# Fitting a nanobody to cytochrome c-551

How can a binder grip a surface that mixes a short helix with loops rich in glycine and proline? Such a site on cytochrome c-551 from Aneurinibacillus offered exposed backbone, a few nonpolar side chains and scattered charges. A binder had to cover the nonpolar parts while replacing the hydrogen bonds that the polar parts had made with water.

Target sequence: MKKMATAGVLLMLALGMTACGGQTAKKPISSDDEVKAALQSRCVMCHGAELKGTGPNPDLTTVGSRLSKEQIKEVLQKGRNGMPGGLVKPEELEVVASYLAKQK

Starting nanobody (VHH), 119 residues: QVKLQESGGGLVQPGGSLRLSCASSVPVSSILAMGWYRQAPGKQRELVAGILLNGITNYADSVKGRFTISRDDAKNTVFLQMNSLTTEDTAVYYCNALRREGLYFEPYWGQGTQVTVSS

Predicted complex (target, then binder):
Amino acid sequence: MKKMATAGVLLMLALGMTACGGQTAKKPISSDDEVKAALQSRCVMCHGAELKGTGPNPDLTTVGSRLSKEQIKEVLQKGRNGMPGGLVKPEELEVVASYLAKQK
Amino acid sequence: QVKLQESGGGLVQPGGSLRLSCASSVPVSSILAMGWYRQAPGKQRELVAGILLNGITNYADSVKGRFTISRDDAKNTVFLQMNSLTTEDTAVYYCNALRREGLYFEPYWGQGTQVTVSS
């Protein structure tokens, strides 16, 4: 008769704890959900928690109705009217601009 | 490298007040935006309040009228005054700073301070 004393469960617990909690390298942003998360870390302090704008900082939820994707990329790179350039890194530029261009 | 140190968290009854402090290792006048985020158990981290270098403030709808963010350049510190607290304000509160490092802005985070609202 086979003994089904599966001590293997113990080993899986050890595996679960081996993640050093370390952050190695960030992978490139590649999806709308990842873009939304990046926007929460960089844009909401100026454009508001819902991105609807705050005073001189415009509403981003409709920006694709006002600017083309190429115009959005230029603003992200160079800045505009009190918004500095450099808030979006080069590897993020295309996906962030594409996301914003869809907001109408 | 910017280091941020939160303080002022703790246990408080509903309706009470707390004042959080975030001390910066660099002048706060060198930082584009500073603010407070919070993360309740099982929830995503969310913006609570932000203050820009030019003085513009912004608040999550859930805290408007109850919380006030302010900046004191002489103390090199950003504050969050939290009034009329409810159990829904229970979370770890994180200070955040967005500062230019060369060509690009980088976010910096404190280690967090626990706020618990319980009777």

Residues were numbered sequentially along each chain, not by an antibody scheme. All structures and effects were computed by comparing predicted interfaces, and none was measured. A script made each variant from the running best, and substitutions were carried forward only when the variant took its place.

## The framework face and CDR3

At the start, the binder's framework residues Y37 and L47 covered the target's helical V44 and M45, while CDR3 lay along the target loop from P84 to P90.

The first variant was M34Y+F105V. Binder M34 had grazed target M45, and F105 had packed against target P84 and L87, with a backbone hydrogen bond to G86. This binder was predicted to bind more weakly than the running best. Valine kept the backbone bond and L87 but lost P84, while Y34 remained marginal and binder L98 gained contact with target M45. Valine was probably too short for the loop, although the tyrosine may also have cost something.

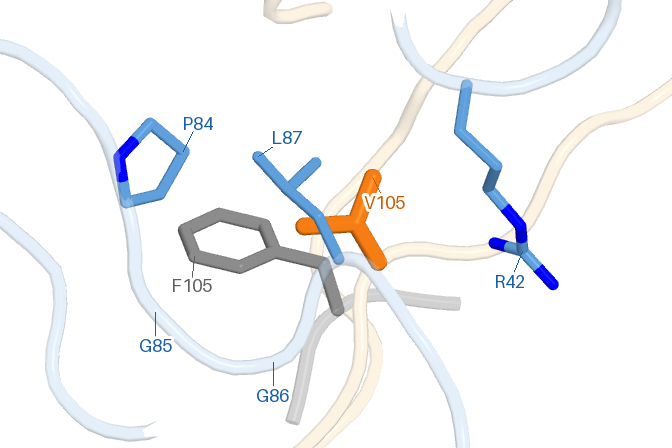
F105V beside target R42 and P84 to L87, with the old side chain gray, the new one orange and target residues blue. These views use one predicted model apiece and draw its polar contacts as dashes; the description keeps to bonds found in a majority of the models.

M34I+N96Q changed two residues that had only brushed target M45. With these substitutions, the predicted result was an improvement in binding, and the variant became the running best. Q96 hydrogen-bonded to the backbone of target S41, binder P107 packed against that serine, and the F105 backbone bonded to target R42. Glutamine's extra methylene plausibly brought its amide within reach of the helix. I34 still hardly met the target, but its share could not be separated.

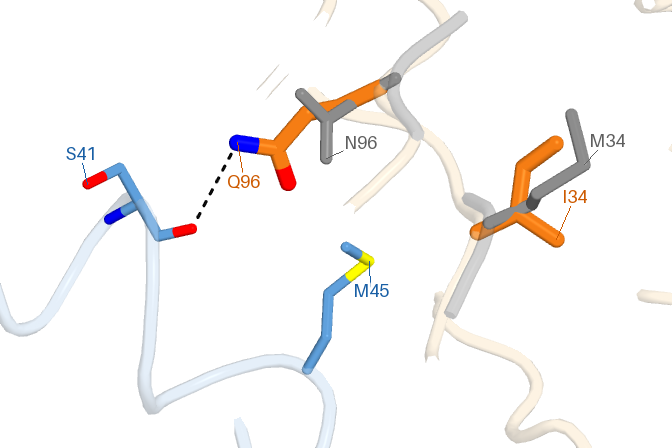
N96Q and M34I with target S41 and M45.

## CDR2 and CDR3, across the site

In L52K+F105L, the old leucine had rested on target C46 and the phenylalanine on target P84 and L87. The variant behaved in the model as a severely compromised binder. It had no reliable pose, so its contacts could not be read. Burying a charged lysine against the cysteine was one possible cause, and losing the aromatic ring another.

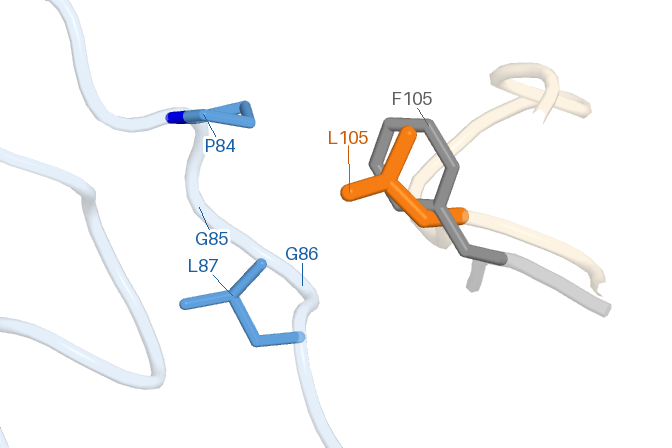
F105L with target P84, G85, G86 and L87.

N58Q+Y104S+E106Q altered three contact residues. N58 had hydrogen-bonded to the backbone of target M45 and touched T54, Y104 had covered target G86, K89 and P90, and E106 had formed a salt bridge with K89. When the variant was modeled, the complex was greatly destabilized. No dependable pose emerged. Lengthening an amide, removing a ring and neutralizing a charge could each have contributed.

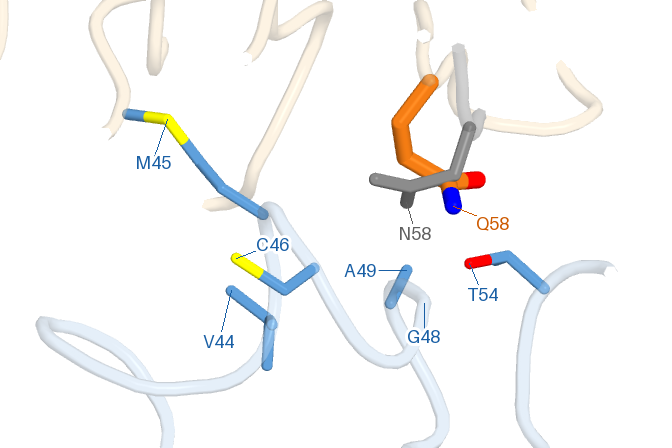
N58Q among target V44, M45, C46, G48, A49 and T54.

F105L+E106Y replaced the ring on target P84 and L87 together with the acid paired with target K89. The computed verdict was strongly destabilizing for binding. Leucine retained L87 and the G86 bond but lost P84 and the R42 bond, and Y106 found no lasting partner. Binder Y37 also left target M45, and binder L98 left target L87. Losing both ring and charge seemed to loosen the wider interface.

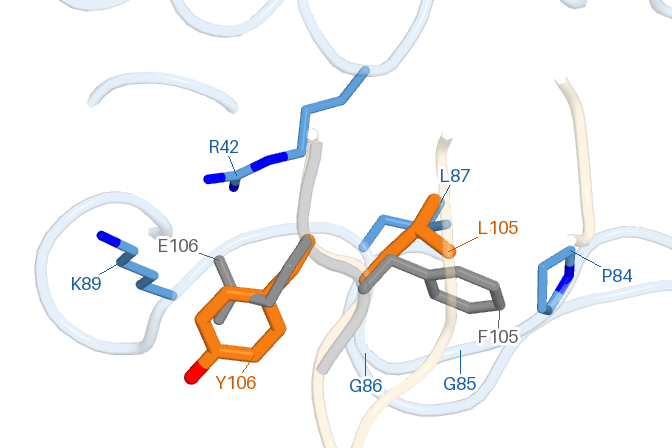
F105L and E106Y with target R42, P84 to L87 and K89.

Next came L32I+N58D+E106L. Binder L32 had touched target P84, N58 had bonded to the target M45 backbone, and E106 had paired with target K89. This binder was expected to bind far more weakly than the running best. The model could not place it with confidence. Aspartate lacks asparagine's donor group, which would matter opposite a backbone carbonyl, and leucine cannot form a salt bridge, but neither effect was isolated.

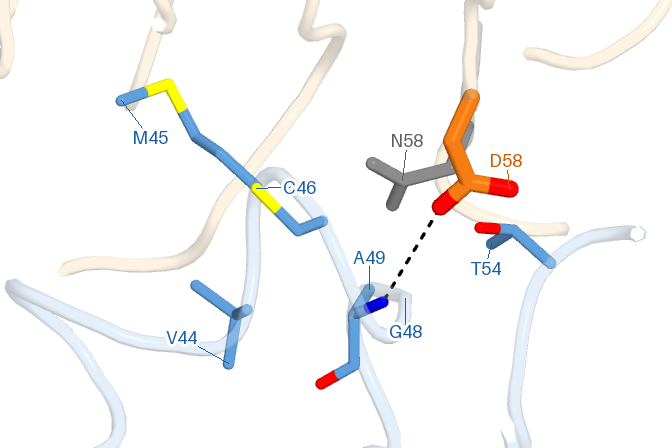
N58D near target V44, M45, C46, G48, A49 and T54.

## The CDR3 leucines and CDR1

L98N+L103F changed one leucine that had lain against target R42 and L87 and another that had skimmed target G86. The modeled result was a large loss of binding. F103 packed on G86, but N98 only grazed target S41 and R42. The links from binder Q96 and P107 to S41, and from F105 to R42, all disappeared. This suggested that L98 had supported its neighbors by filling the space between helix and loop.

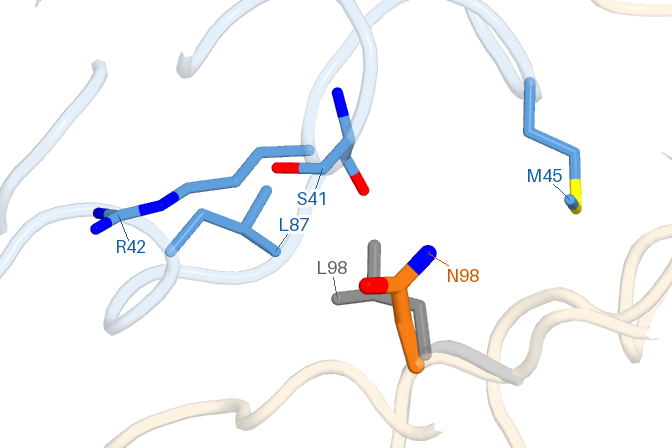
L98N with target S41, R42, M45 and L87.

In I34N+F105L, the isoleucine had scarcely reached target M45, whereas the phenylalanine had contacted target R42, P84, G86 and L87. The variant was predicted to be a much poorer binder. L105 kept all but the R42 bond, N34 stayed peripheral, and binder L98 shifted from target L87 to M45. These modest changes did not fully explain the loss. Position 34 usually faces a nanobody's core, where asparagine may have been disruptive.

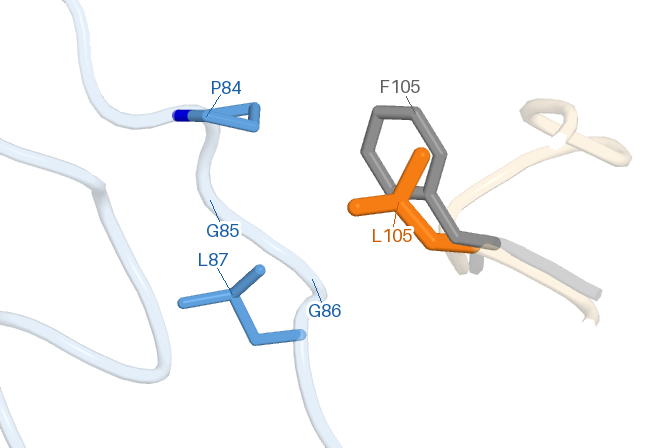
F105L beside the target loop from P84 to L87.

L32I+A33E addressed neighboring CDR1 residues, which had packed against target P84 and M45 respectively. In the model, the complex was severely destabilized. No trustworthy pose remained. A long, charged glutamate probably fitted poorly where a methyl group had met methionine, though the branched isoleucine could also have disturbed CDR1.

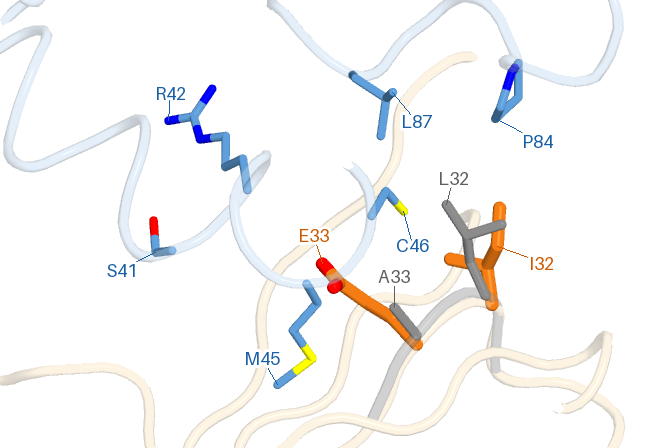
A33E and L32I with target S41, R42, M45, C46, P84 and L87.

## CDR2 and the target's T54 loop

L52N+N58M replaced the leucine on target C46 and the amide bonded to the target M45 backbone. The prediction was a strongly destabilizing change. N52 left C46 and only brushed target N57. M58 spread over target M45, C46, G48 and T54 but lost the hydrogen bond, and the bond from binder F105 to target R42 also went. Broader packing apparently did not make up for the specific interactions lost.

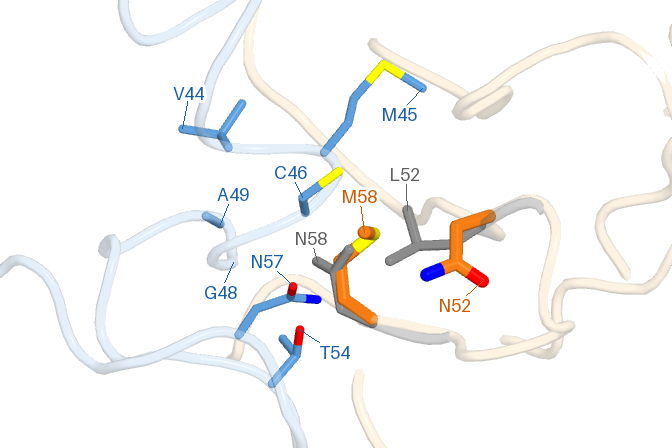
N58M and L52N with target V44 to C46, G48, A49, T54 and N57.

I56Q+T57I+F105Y followed. Binder I56 had rested on target P56, binder T57 had made no persistent contact, and F105 had lain on target P84 and L87. This binder was predicted to bind more strongly, and it became the running best. Q56 hydrogen-bonded to the backbone and side chain of target T54 and to target N57, suggesting that an amide suited this polar loop. Binder I57 made no steady contact, and Y105 preserved the phenylalanine's interactions. In this design binder E106 paired with target R42 as well as K89. No single substitution could be given the credit.

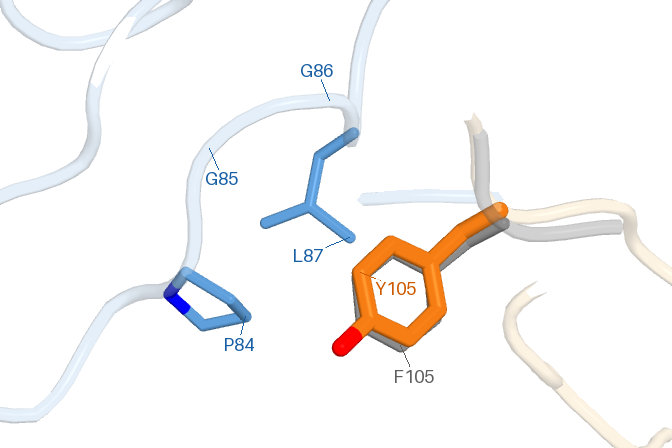
F105Y with target P84, G85, G86 and L87.

Q56M+Y105F+P107S changed the amide bonded to target T54 and N57, the ring on target P84 and L87, and the proline against target S41. The expected result was a loss of binding. M56 exchanged the hydrogen bonds for packing on target P56, and S107 barely reached S41. Target R42 lost its links to binder positions 105 and 106, and binder Q96 stopped packing on target M45. Weaker polar pairing on both sides of the site was a likely explanation.

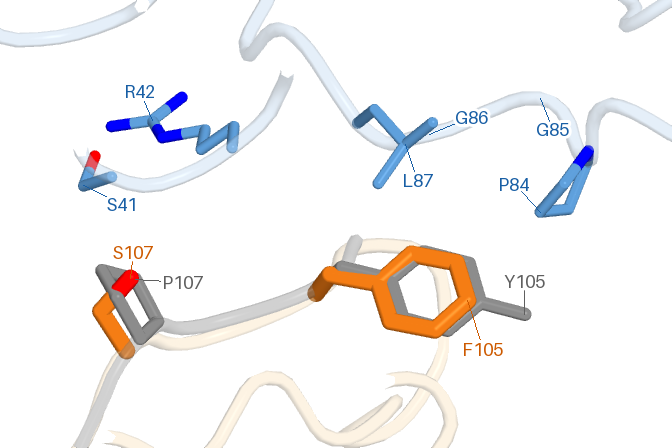
Y105F and P107S with target S41, R42 and P84 to L87.

## Around target M45, C46 and P84

In I34L+G50I+L52F, binder I34 and G50 had just touched target M45, and L52 had packed on target C46. The variant behaved computationally as a badly compromised binder. Its pose was too uncertain to interpret. Adding bulk at both 50 and 52 may have crowded the helix, since a glycine that hardly touches the target can still provide necessary clearance.

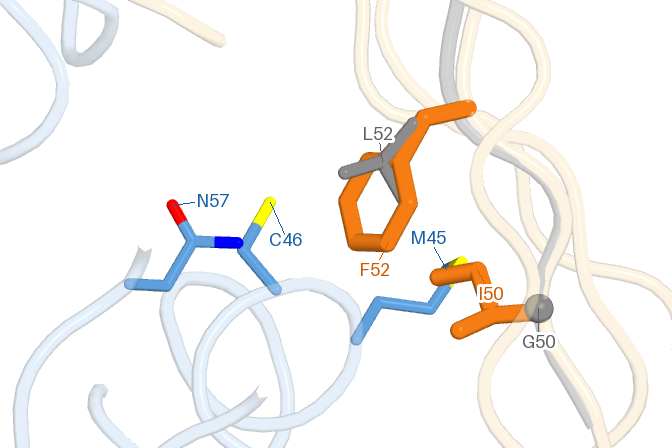
L52F and G50I, with the variant laid onto the earlier design's pose, near target M45, C46 and N57.

L32F+Y105F changed two residues that had both contacted target P84. When it was modeled, the complex was destabilized. F32 additionally reached target C46, and F105 kept the tyrosine's contacts while adding packing on target G86. However, binder L98 lost target L87, and E106 lost target R42. That salt bridge had vanished in both variants carrying Y105F, hinting that tyrosine helped position CDR3, although no contact was traced to its hydroxyl.

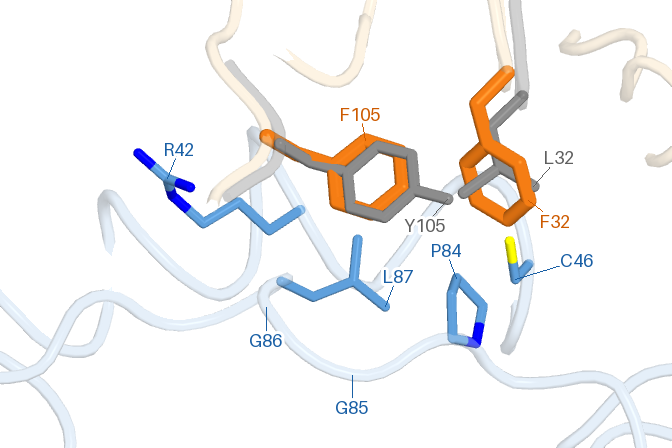
Y105F and L32F with target R42, C46 and P84 to L87.

L98H+Y105T replaced the leucine between target R42 and L87 and the ring on target P84 and L87. The computed verdict was a large destabilization. H98 bonded to the target S41 backbone and packed on R42 and M45, but left L87. T105 kept only G86 and L87, while binder E106 lost target R42 and P107 lost target S41. The new hydrogen bond apparently could not offset the thinner cover over the loop.

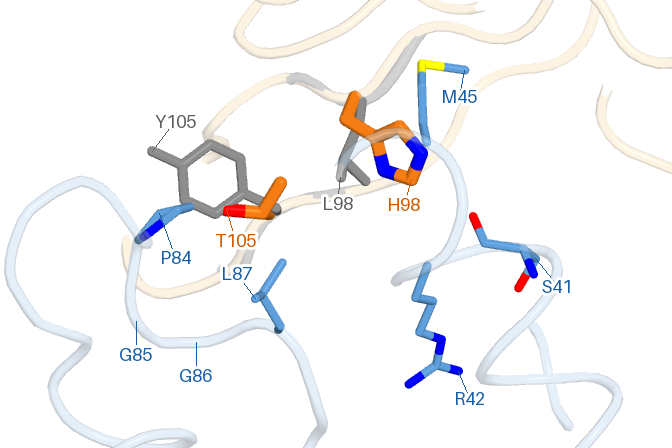
Y105T and L98H, with the old binder laid onto the new pose, near target S41, R42, M45 and P84 to L87.

Q56S+L103T+Y105T shortened the amide bonded to target T54 and N57, the leucine grazing target G86, and the ring on target P84 and L87. This binder was predicted to bind far more weakly than the running best. S56 made no stable contact, T103 remained marginal, and T105 again lost P84 and the R42 bond. Binder L98 and P107 also slipped off target L87 and S41, respectively. Serine and threonine were polar, but probably lacked the reach needed at 56 and 105.

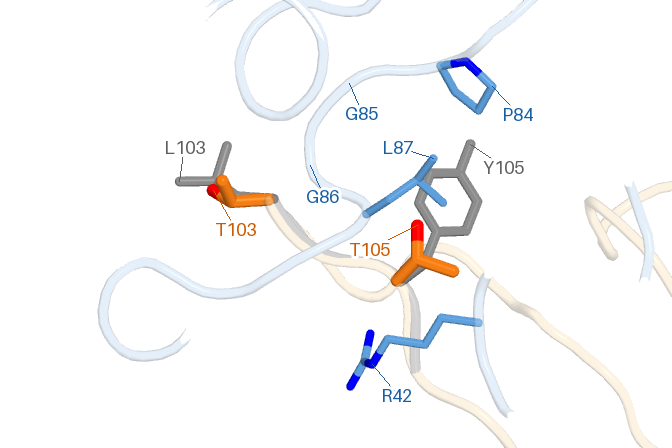
Y105T and L103T with target R42 and P84 to L87.

## What the site asked of a binder

The best design overall carried M34I+I56Q+T57I+N96Q+F105Y. It had a confidently modeled interface and was predicted to bind far better than the starting nanobody.

Final sequence: QVKLQESGGGLVQPGGSLRLSCASSVPVSSILAIGWYRQAPGKQRELVAGILLNGQINYADSVKGRFTISRDDAKNTVFLQMNSLTTEDTAVYYCQALRREGLYYEPYWGQGTQVTVSS

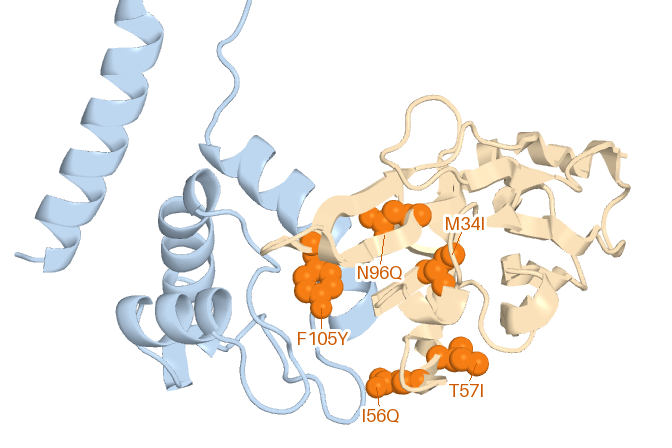
The whole final complex, with the target pale blue, the binder pale orange and side chains that differ from the start shown as orange spheres.

Because substitutions always came in groups, the preferences at single positions remained inferences. Over target V44, M45 and C46, the predictions favored a close, largely nonpolar surface made of binder A33, L52 and the untested Y37 and L47, with G50 left small. Around it they favored amides of suitable length: binder Q96 for the target S41 backbone, N58 for the target M45 backbone, and Q56 for target T54 and N57.

Along the target's P84 to P90 loop, they favored leucines at binder 32 and 98 and aromatic rings at 104 and 105, preferably tyrosine at 105. Glutamate at binder 106 suited target R42 and K89, and proline at 107 suited target S41. Binder D61 remained near the like-charged target E50, a possible repulsion that was never tested.

The predictions disfavored variants that put charge or bulk against target M45 and C46, removed the ring at binder 105, made 98 polar, neutralized 106, or traded the CDR2 amides' hydrogen bonds for nonpolar packing.